# Fitting a helical minibinder to a cupin domain

The starting design was a 90-residue minibinder that laid two helices and their connecting loop against a cupin domain protein from Planctomycetia. All structures and outcomes here were computed, so the effects on binding may be believable but remain unmeasured.

Target sequence: MQQNLFGNIPSSLPDELIETLASGDKVRVERIVSQGHHSAEDFWYDQEEAEWVLLLKGNARLVFQDPAEAVELQPGDYVLIAAHRKHRVDWTAPDTQTIWLAVFFRESTDD

Starting binder: NNYLLEGEQEEYQERVYRQFVRLLRRLYRRIEEHPDNEEIILEAKREAENMMDQVEELYEKGLIDEEMFELLEELYEEFMEFVEEALARQ

Folding the sequences together gives this model.
């Protein structure tokens, strides 16, 4: 029954590979595999869900707005992205696969 | 003569297109996996609206041309029809 996040990845990735690993009403877990793929500049992710994202293999750079910030990621690094915090993937290593584990969840609303 | 800018715009537009389609595919999947959850459907709707607002800004800035804008708008409208059908089943 166990699965391996490093397994069953095609050697050629014309686009990012996104796979839902688990999904419930309040949480979604995805594996994302990149190889040189990156977001369009000035086109930002703006998500209703918070996202906890861990880089497991490879290298990447994330860019945020408000405040503007760039974060370099290497294996073992993670970032918690608040809901509606605009961000994009600025760069992923082109010569290796970058493997992300992303957990999306709904933040509690107290008002 | 700014031929590098034109080539850069074409590459940029293709990247926007792939990102937009990828995001829409995620939203379709979220709704399909939770078809009875109105909150998830409405969240997907708002996320698509935010995406389209940004696409409109890209067009206004001249970063994507009219043909690309109309293509993205058509995809957006198809998704919104899917959303309306899903909401009607609630």
């Amino acid at each position: 029954m166990q699965q391996n996040l490093f397994g069953n990845i095609p050697s050629s990735l014309p686009d990012e590979l996104i796979e839902t690993l688990a999904s419930g009403d309040k949480v979604r877990v995805e594996r994302i595999v990149s190889q040189g793929h990156h977001s369009a500049e000035d086109f930002w992710y703006d998500q209703e869900e918070a996202e906890w994202v861990l880089l497991l293999k490879g290298n990447a750079r994330l860019v945020f707005q408000d405040p503007a910030e760039a974060v370099e990621l290497q294996p073992g690094d993670y970032v918690l992205i608040a809901a509606h915090r605009k961000h994009r993937v600025d760069w992923t290593a082109p010569d290796t696969q970058t493997i992300w584990l992303a957990v999306f969840f709904r933040e509690s609303t107290d008002d | 003569n700014n031929y590098l800018l034109e080539g850069e715009q074409e590459e940029y537009q293709e990247r926007v297109y792939r990102q937009f389609v990828r995001l829409l595919r995620r939203l379709y999947r979220r709704i399909e996996e939770h078809p009875d959850n109105e909150e998830i459907i409405l969240e997907a709707k708002r996320e698509a609206e935010n995406m389209m607002d940004q696409v409109e800004e890209l067009y206004e800035k001249g970063l994507i041309d009219e043909e690309m804008f109309e293509l993205l708008e058509e995809l957006y409208e198809e998704f919104m029809e899917f959303v309306e059908e899903a909401l009607a089943r609630q």

Helix 1 ran from the target loop carrying H38 to Y45 across the strand residues I18, R28 and E30. Binder V16, Q19 and F20 met target F43 from one side, while Q54, V55 and L58 of helix 2 met it from the other. The binder's connecting loop rested by target S23, G24 and D25, and the start of helix 2 faced target E48, E49 and R106.

Each variant was built on the best design so far, the incumbent, and compared with it.

## Along the two helices

R29K was expected to leave affinity about the same. The helix 1 arginine only grazed target I18 and T20, and lysine grazed T20 alone, so there was apparently little to lose. The starting design remained the incumbent.

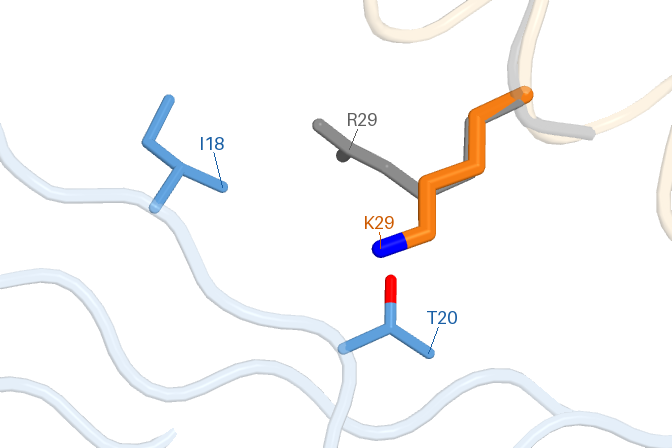
R29K beside target I18 and T20, with the old side chain in gray, the new one in orange and target residues in blue. Dashes in these pictures mark polar contacts in a single prediction; the text follows the consensus of the predictions, so the two can differ.

E43Q, in helix 2, also made no real difference to predicted affinity and was not kept. Glutamate formed a salt bridge with target R106 but sat near the like-charged target E49. Glutamine gave up both the attraction and the repulsion, which may have cancelled, and stayed against target E48.

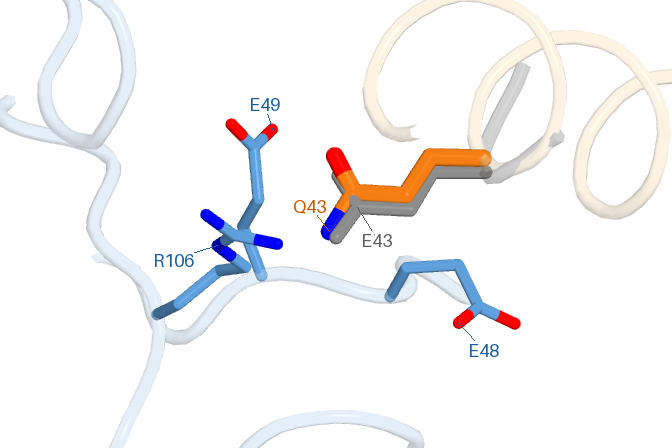
E43Q with target E48, E49 and R106.

Y12R+Q19R was expected to reduce affinity sharply. Binder Y12 had lain against target A40 and E41, hydrogen bonding to the E41 backbone, whereas R12 found no lasting partner. R19 traded glutamine's backbone bonds at target A40 and F43 for a salt bridge to target E16 and bonds to H38, S39 and Y45. Binder R15 also lost much of its hold on that loop. The new polar contacts evidently did not compensate, though neither mutation can be blamed separately.

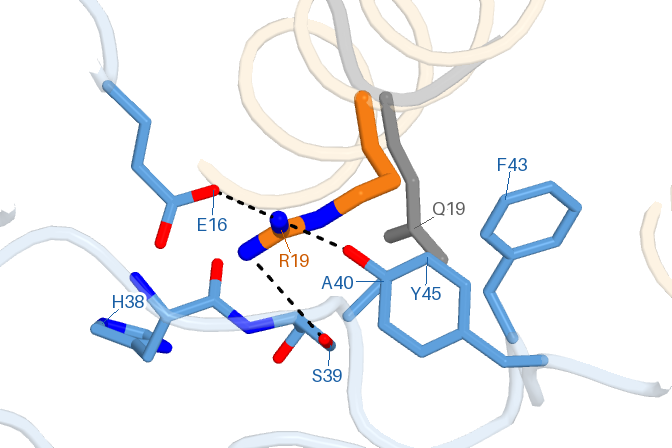
Q19R among target E16, H38, S39, A40, F43 and Y45.

## The target's D15 to D25 stretch

With E33A, expected affinity held steady and the incumbent stayed. Alanine could not make the glutamate's hydrogen bond to target S23, suggesting that this bond at the end of helix 1 was worth little in the starting design.

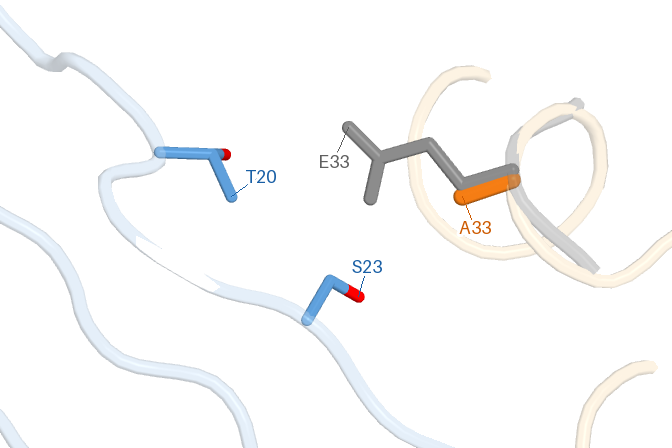
E33A near target T20 and S23.

H34N+E43Q was expected to reduce affinity. In the binder's loop, H34 had rested on target G24 and hydrogen bonded to S23, D25 and the G24 backbone. The smaller asparagine only brushed these residues, while Q43 again lacked the bridge to target R106. Since E43Q alone had been neutral, the loss of the histidine was the likelier cause.

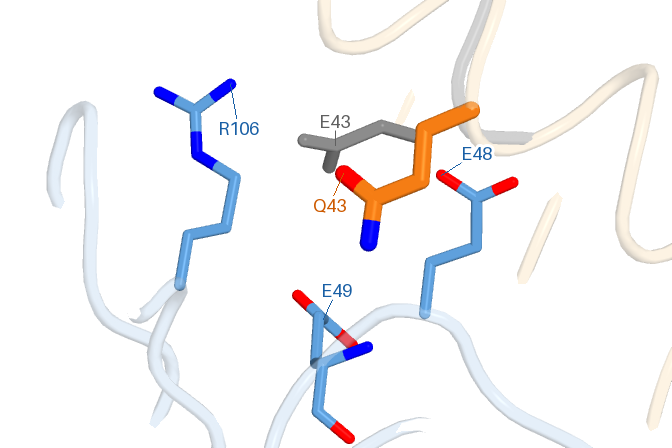
E43Q alongside target E48, E49 and R106.

R18L produced no appreciable change in expected affinity and was set aside. Both side chains made only glancing contact with target D15, as befits a position on the rim of helix 1.

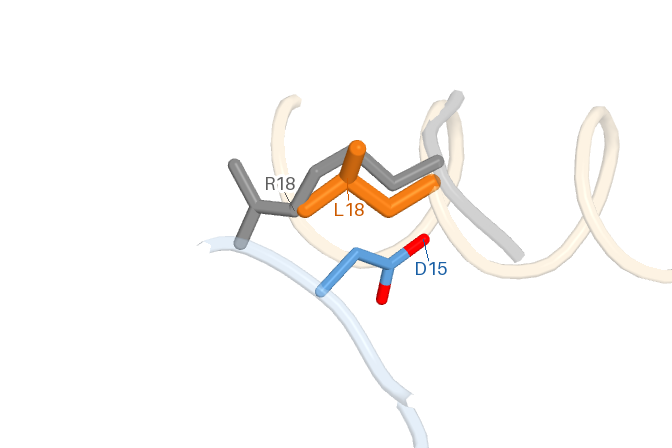
R18L next to target D15.

For L23H+I40L, the prediction was again unchanged affinity, so neither mutation was retained. Histidine took over leucine's contact with target Y45 in the middle of helix 1. Early in helix 2, L40 sat more loosely against target D25 than isoleucine had, while binder Q19 and M51 gained contacts with target Y45 and F43, respectively.

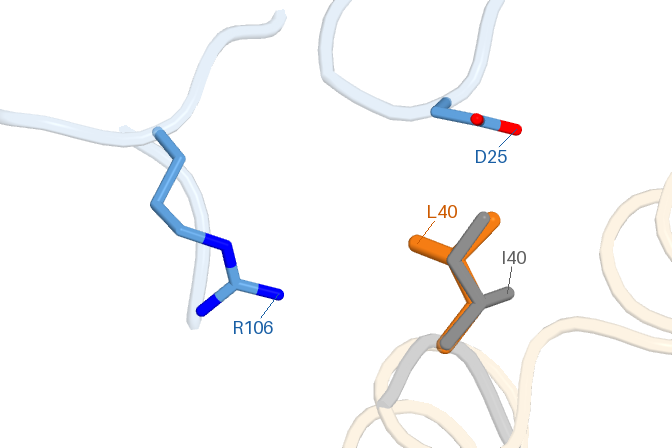
I40L with target D25 and R106.

L23E+H34F was expected to enhance affinity, and it became the incumbent. Binder E23 still leaned on target Y45. F34 gave up histidine's hydrogen bonds and laid its ring against target G24 and D25, where glycine's lack of a side chain leaves room for a flat group. Binder R30 now hydrogen bonded to target S23 and the G24 backbone, while binder Q19 lost its backbone bonds and picked up target Y45. Ring packing with arginine supplying the hydrogen bonds is a plausible explanation, although the two mutations were not separated.

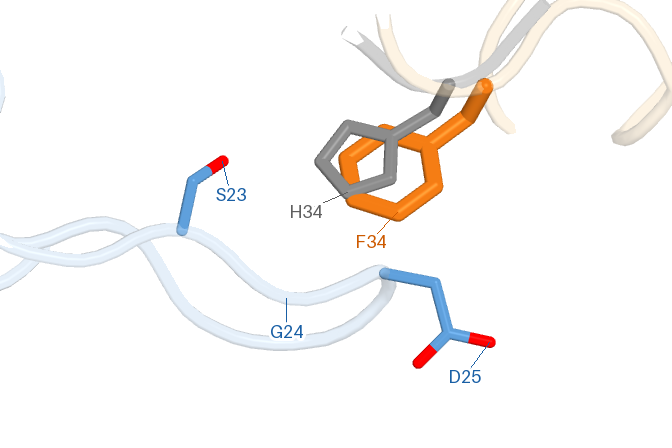
H34F against target S23, G24 and D25.

## The loop around target F43

Y12H+E47V left expected affinity much as it was and went no further. Histidine preserved the bond to the target E41 backbone, though it lost contact with A40. In helix 2, valine dropped glutamate's contact with target Q47 and its bond to the E48 backbone. Binder V16 and Q19 gained contacts at target A40, perhaps offsetting these losses.

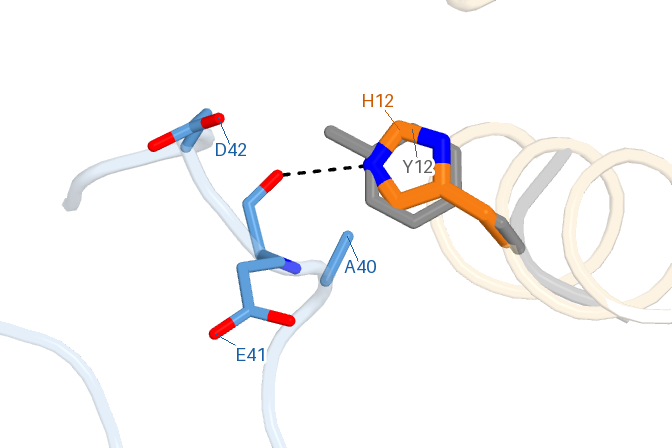
Y12H beside target A40, E41 and D42.

A large reduction in affinity was expected from R26K+Q54L. Lysine stayed against target I18 but lost the salt bridge that binder R26 made with target E30. Leucine still met target F43 and W44, yet had no amide to bond with the W44 backbone, and binder V55 and L58 slipped off F43. Both mutations removed a polar anchor, so either could have been responsible.

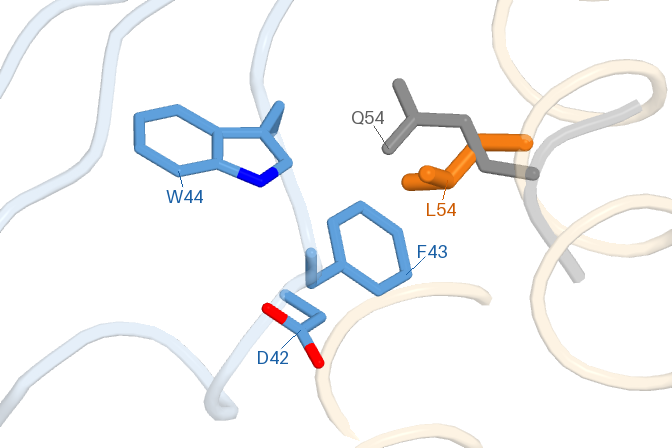
Q54L with target D42, F43 and W44.

Q19Y+R46N was likewise expected to reduce affinity severely. Tyrosine contacted the same target residues as glutamine, F43 and Y45, but binder E23 lost Y45 and binder R26 lost target I18 and E30. The bulky ring may have nudged helix 1 out of place. In helix 2, the short, neutral N46 also forfeited arginine's salt bridge to target E48.

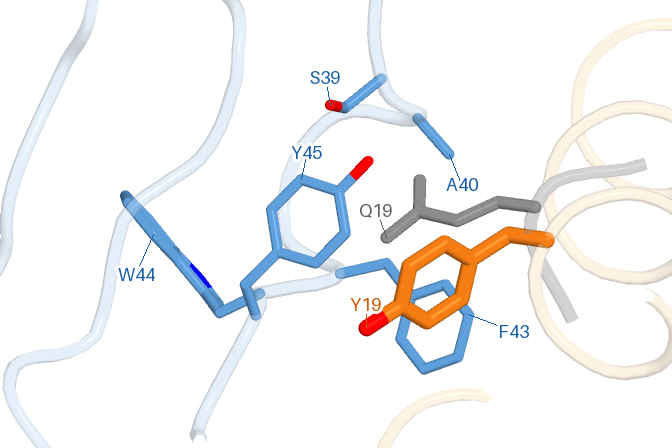
Q19Y among target S39, A40, F43, W44 and Y45.

Expected affinity fell with V16S+E33D. Serine still reached target F43 but offered its ring less nonpolar surface than valine, and the shorter aspartate lost the bond to target S23. The earlier tolerance of E33A pointed toward V16S, though only tentatively, since that test used a different incumbent.

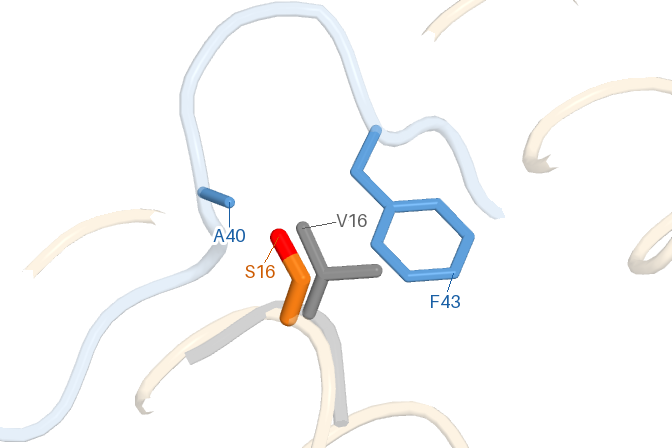
V16S near target A40 and F43.

## Helix 1 and its charged partners

R30I+E39Y was expected to reduce affinity greatly. Isoleucine kept contact with target R28 and removed the like-charge pairing there, but lost arginine's bonds to target S23 and G24 and its salt bridge to target E49. At the start of helix 2, tyrosine abandoned the bridge from binder E39 to target R106. This polar patch seemed poorly served by two uncharged, greasier replacements.

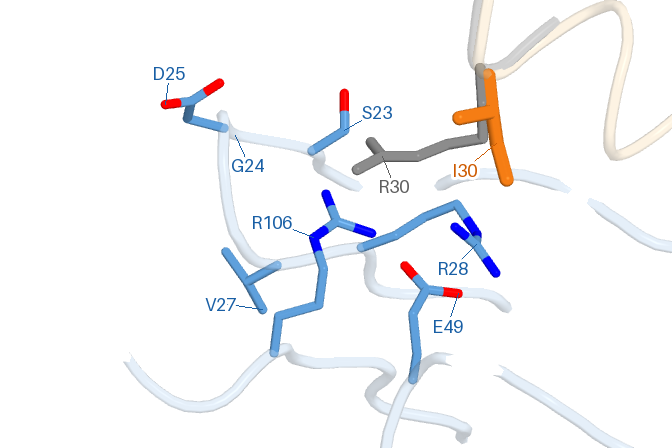
R30I with target S23, G24, D25, R28, E49 and R106.

Y12K+F20R brought a reduction in expected affinity. Lysine scarcely reached target E41 despite the opposite charge, and binder R15 came away from target H38, S39 and A40. R20 made closer contact with target F43 than phenylalanine had, but placed a charge by a largely nonpolar cluster. As in the Y12R variant, losing the ring at position 12 coincided with a loosened R15.

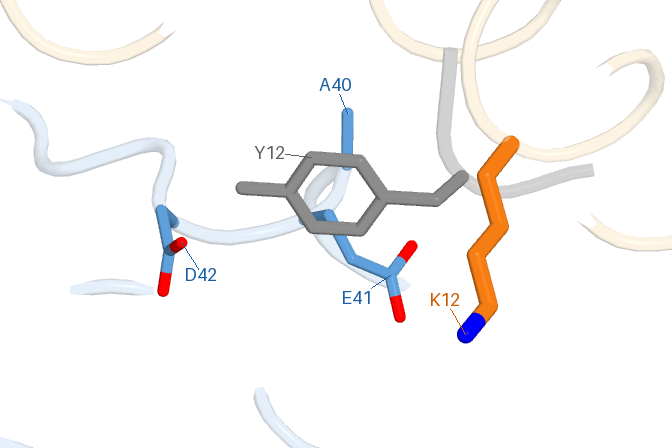
Y12K beside target A40, E41 and D42.

E33H on its own was expected to reduce affinity. Histidine lost the bond to target S23, and binder R30 lost its bonds to target S23 and G24 too. Alanine had been tolerated before R30 made those bonds, so the cost may have come from disturbing the arginine.

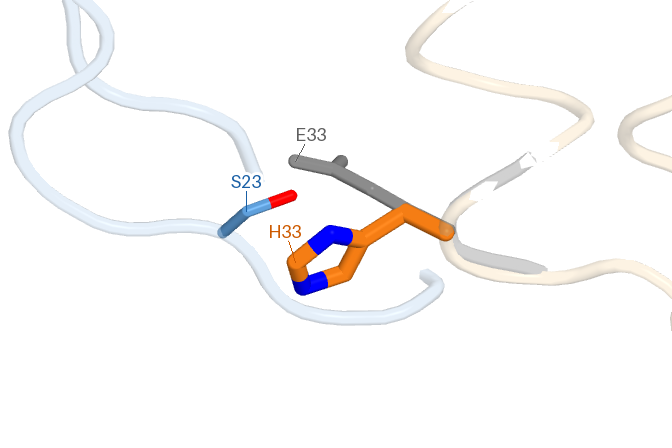
E33H next to target S23.

For Q19F+R26E, expected affinity dropped steeply. Phenylalanine retained the contacts with target F43 and Y45. Binder E26 found a salt bridge to target R28, but left target I18 and faced target E30 with a like charge, while binder R30 again lost S23 and G24. The charge reversal was a plausible culprit, though a ring at position 19 had also featured in an earlier large loss.

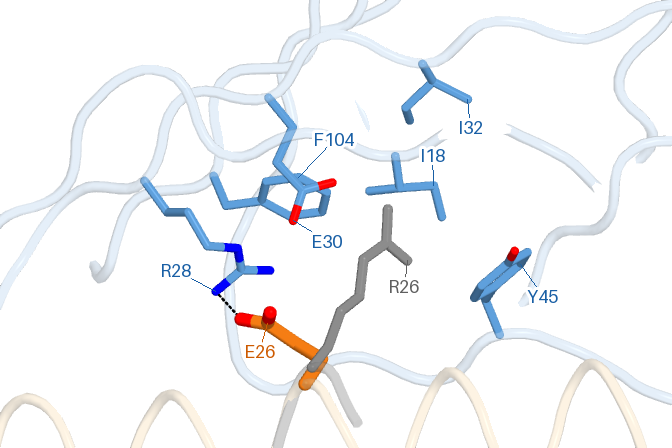
R26E among target I18, R28, E30, I32, Y45 and F104.

## The binder's loop and the start of helix 2

F34H+R46N was expected to reduce affinity. The restored histidine recovered its hydrogen bonds to target S23, G24 and D25, but binder R30 lost its own bonds there, as if the two competed for the site. N46 again lacked the bridge to target E48, leaving two possible causes.

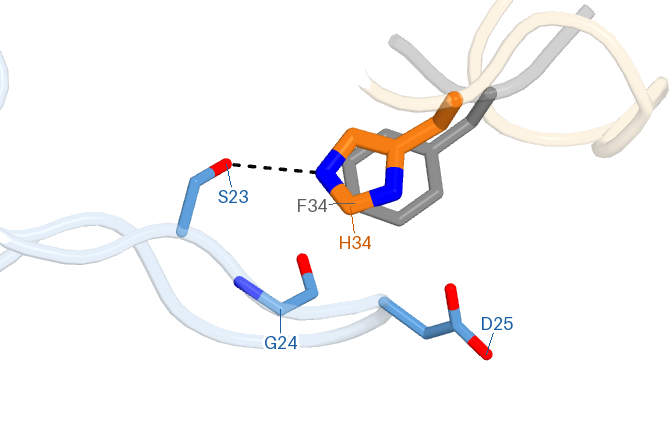
F34H against target S23, G24 and D25.

E43K was expected to enhance affinity, and it joined L23E and H34F in the incumbent. Lysine stayed against target E48 and turned the repulsion from target E49 into a salt bridge, at the price of a like charge near target R106. Binder E39 continued to pair with R106. Given that glutamine had been neutral, the gain probably came from adding a positive charge beside the acidic pair.

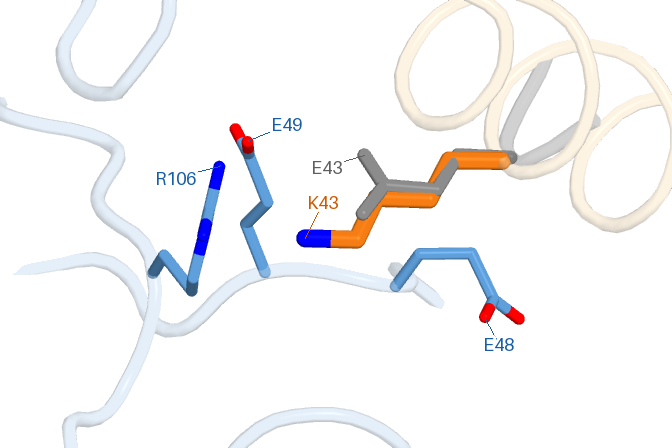
E43K with target E48, E49 and R106.

Reverting with F34H+K43E was expected to reduce affinity, so the incumbent stood. Glutamate regained target R106 but once more sat close to target E49. Histidine bonded to target S23 and G24, and binder R30 again lost those partners. The result agreed with the benefit of K43, without isolating the contribution of F34.

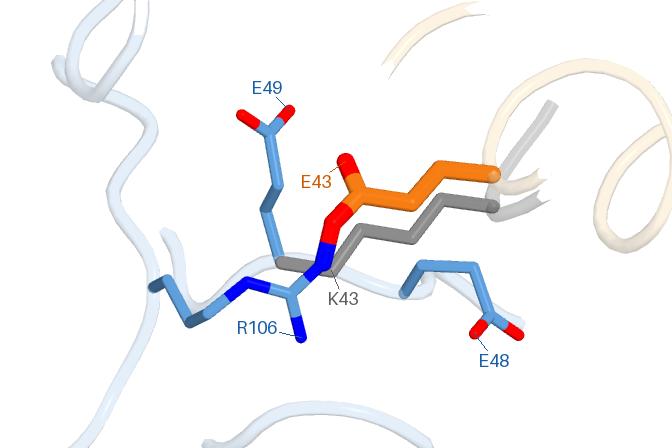
K43E alongside target E48, E49 and R106.

## The whole interface

The best design overall carried L23E+H34F+E43K. Its modelled interface was confident, and the mutations together were expected to enhance affinity greatly over the start.

Final binder: NNYLLEGEQEEYQERVYRQFVRELRRLYRRIEEFPDNEEIILKAKREAENMMDQVEELYEKGLIDEEMFELLEELYEEFMEFVEEALARQ

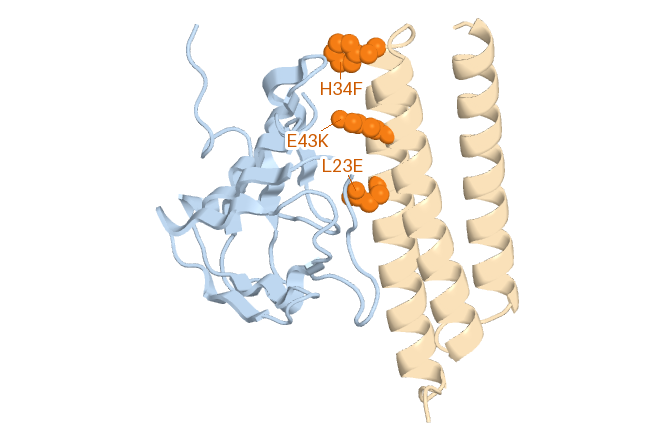
The final complex, with the target in pale blue, the binder in pale orange and side chains that differ from the start as orange spheres.

## What this target wants

The predictions favored enclosing target F43 with nonpolar binder residues such as V16, M51, V55 and L58, flanked by Q19 and by Q54 bonding to the target W44 backbone. A ring at binder position 12, tyrosine or histidine, suited target E41. Binder F34 appeared to suit the flat spot at target G24, with R30 supplying hydrogen bonds and E33 beside it. Binder position 23 accepted varied side chains against target Y45, and positions 18 and 29 tolerated the changes tried.

The preferred charge pattern placed binder R26 at target E30, K43 at target E49, R46 at target E48 and E39 at target R106. Of these, only K43 was supported by a single mutation. With the same caution about paired mutations, the predictions argued against long basic side chains at binder position 12, arginine or aromatic rings at 19, serine at 16, and replacing R26, R30, R46 or Q54. Histidine at 33 was unfavorable even alone.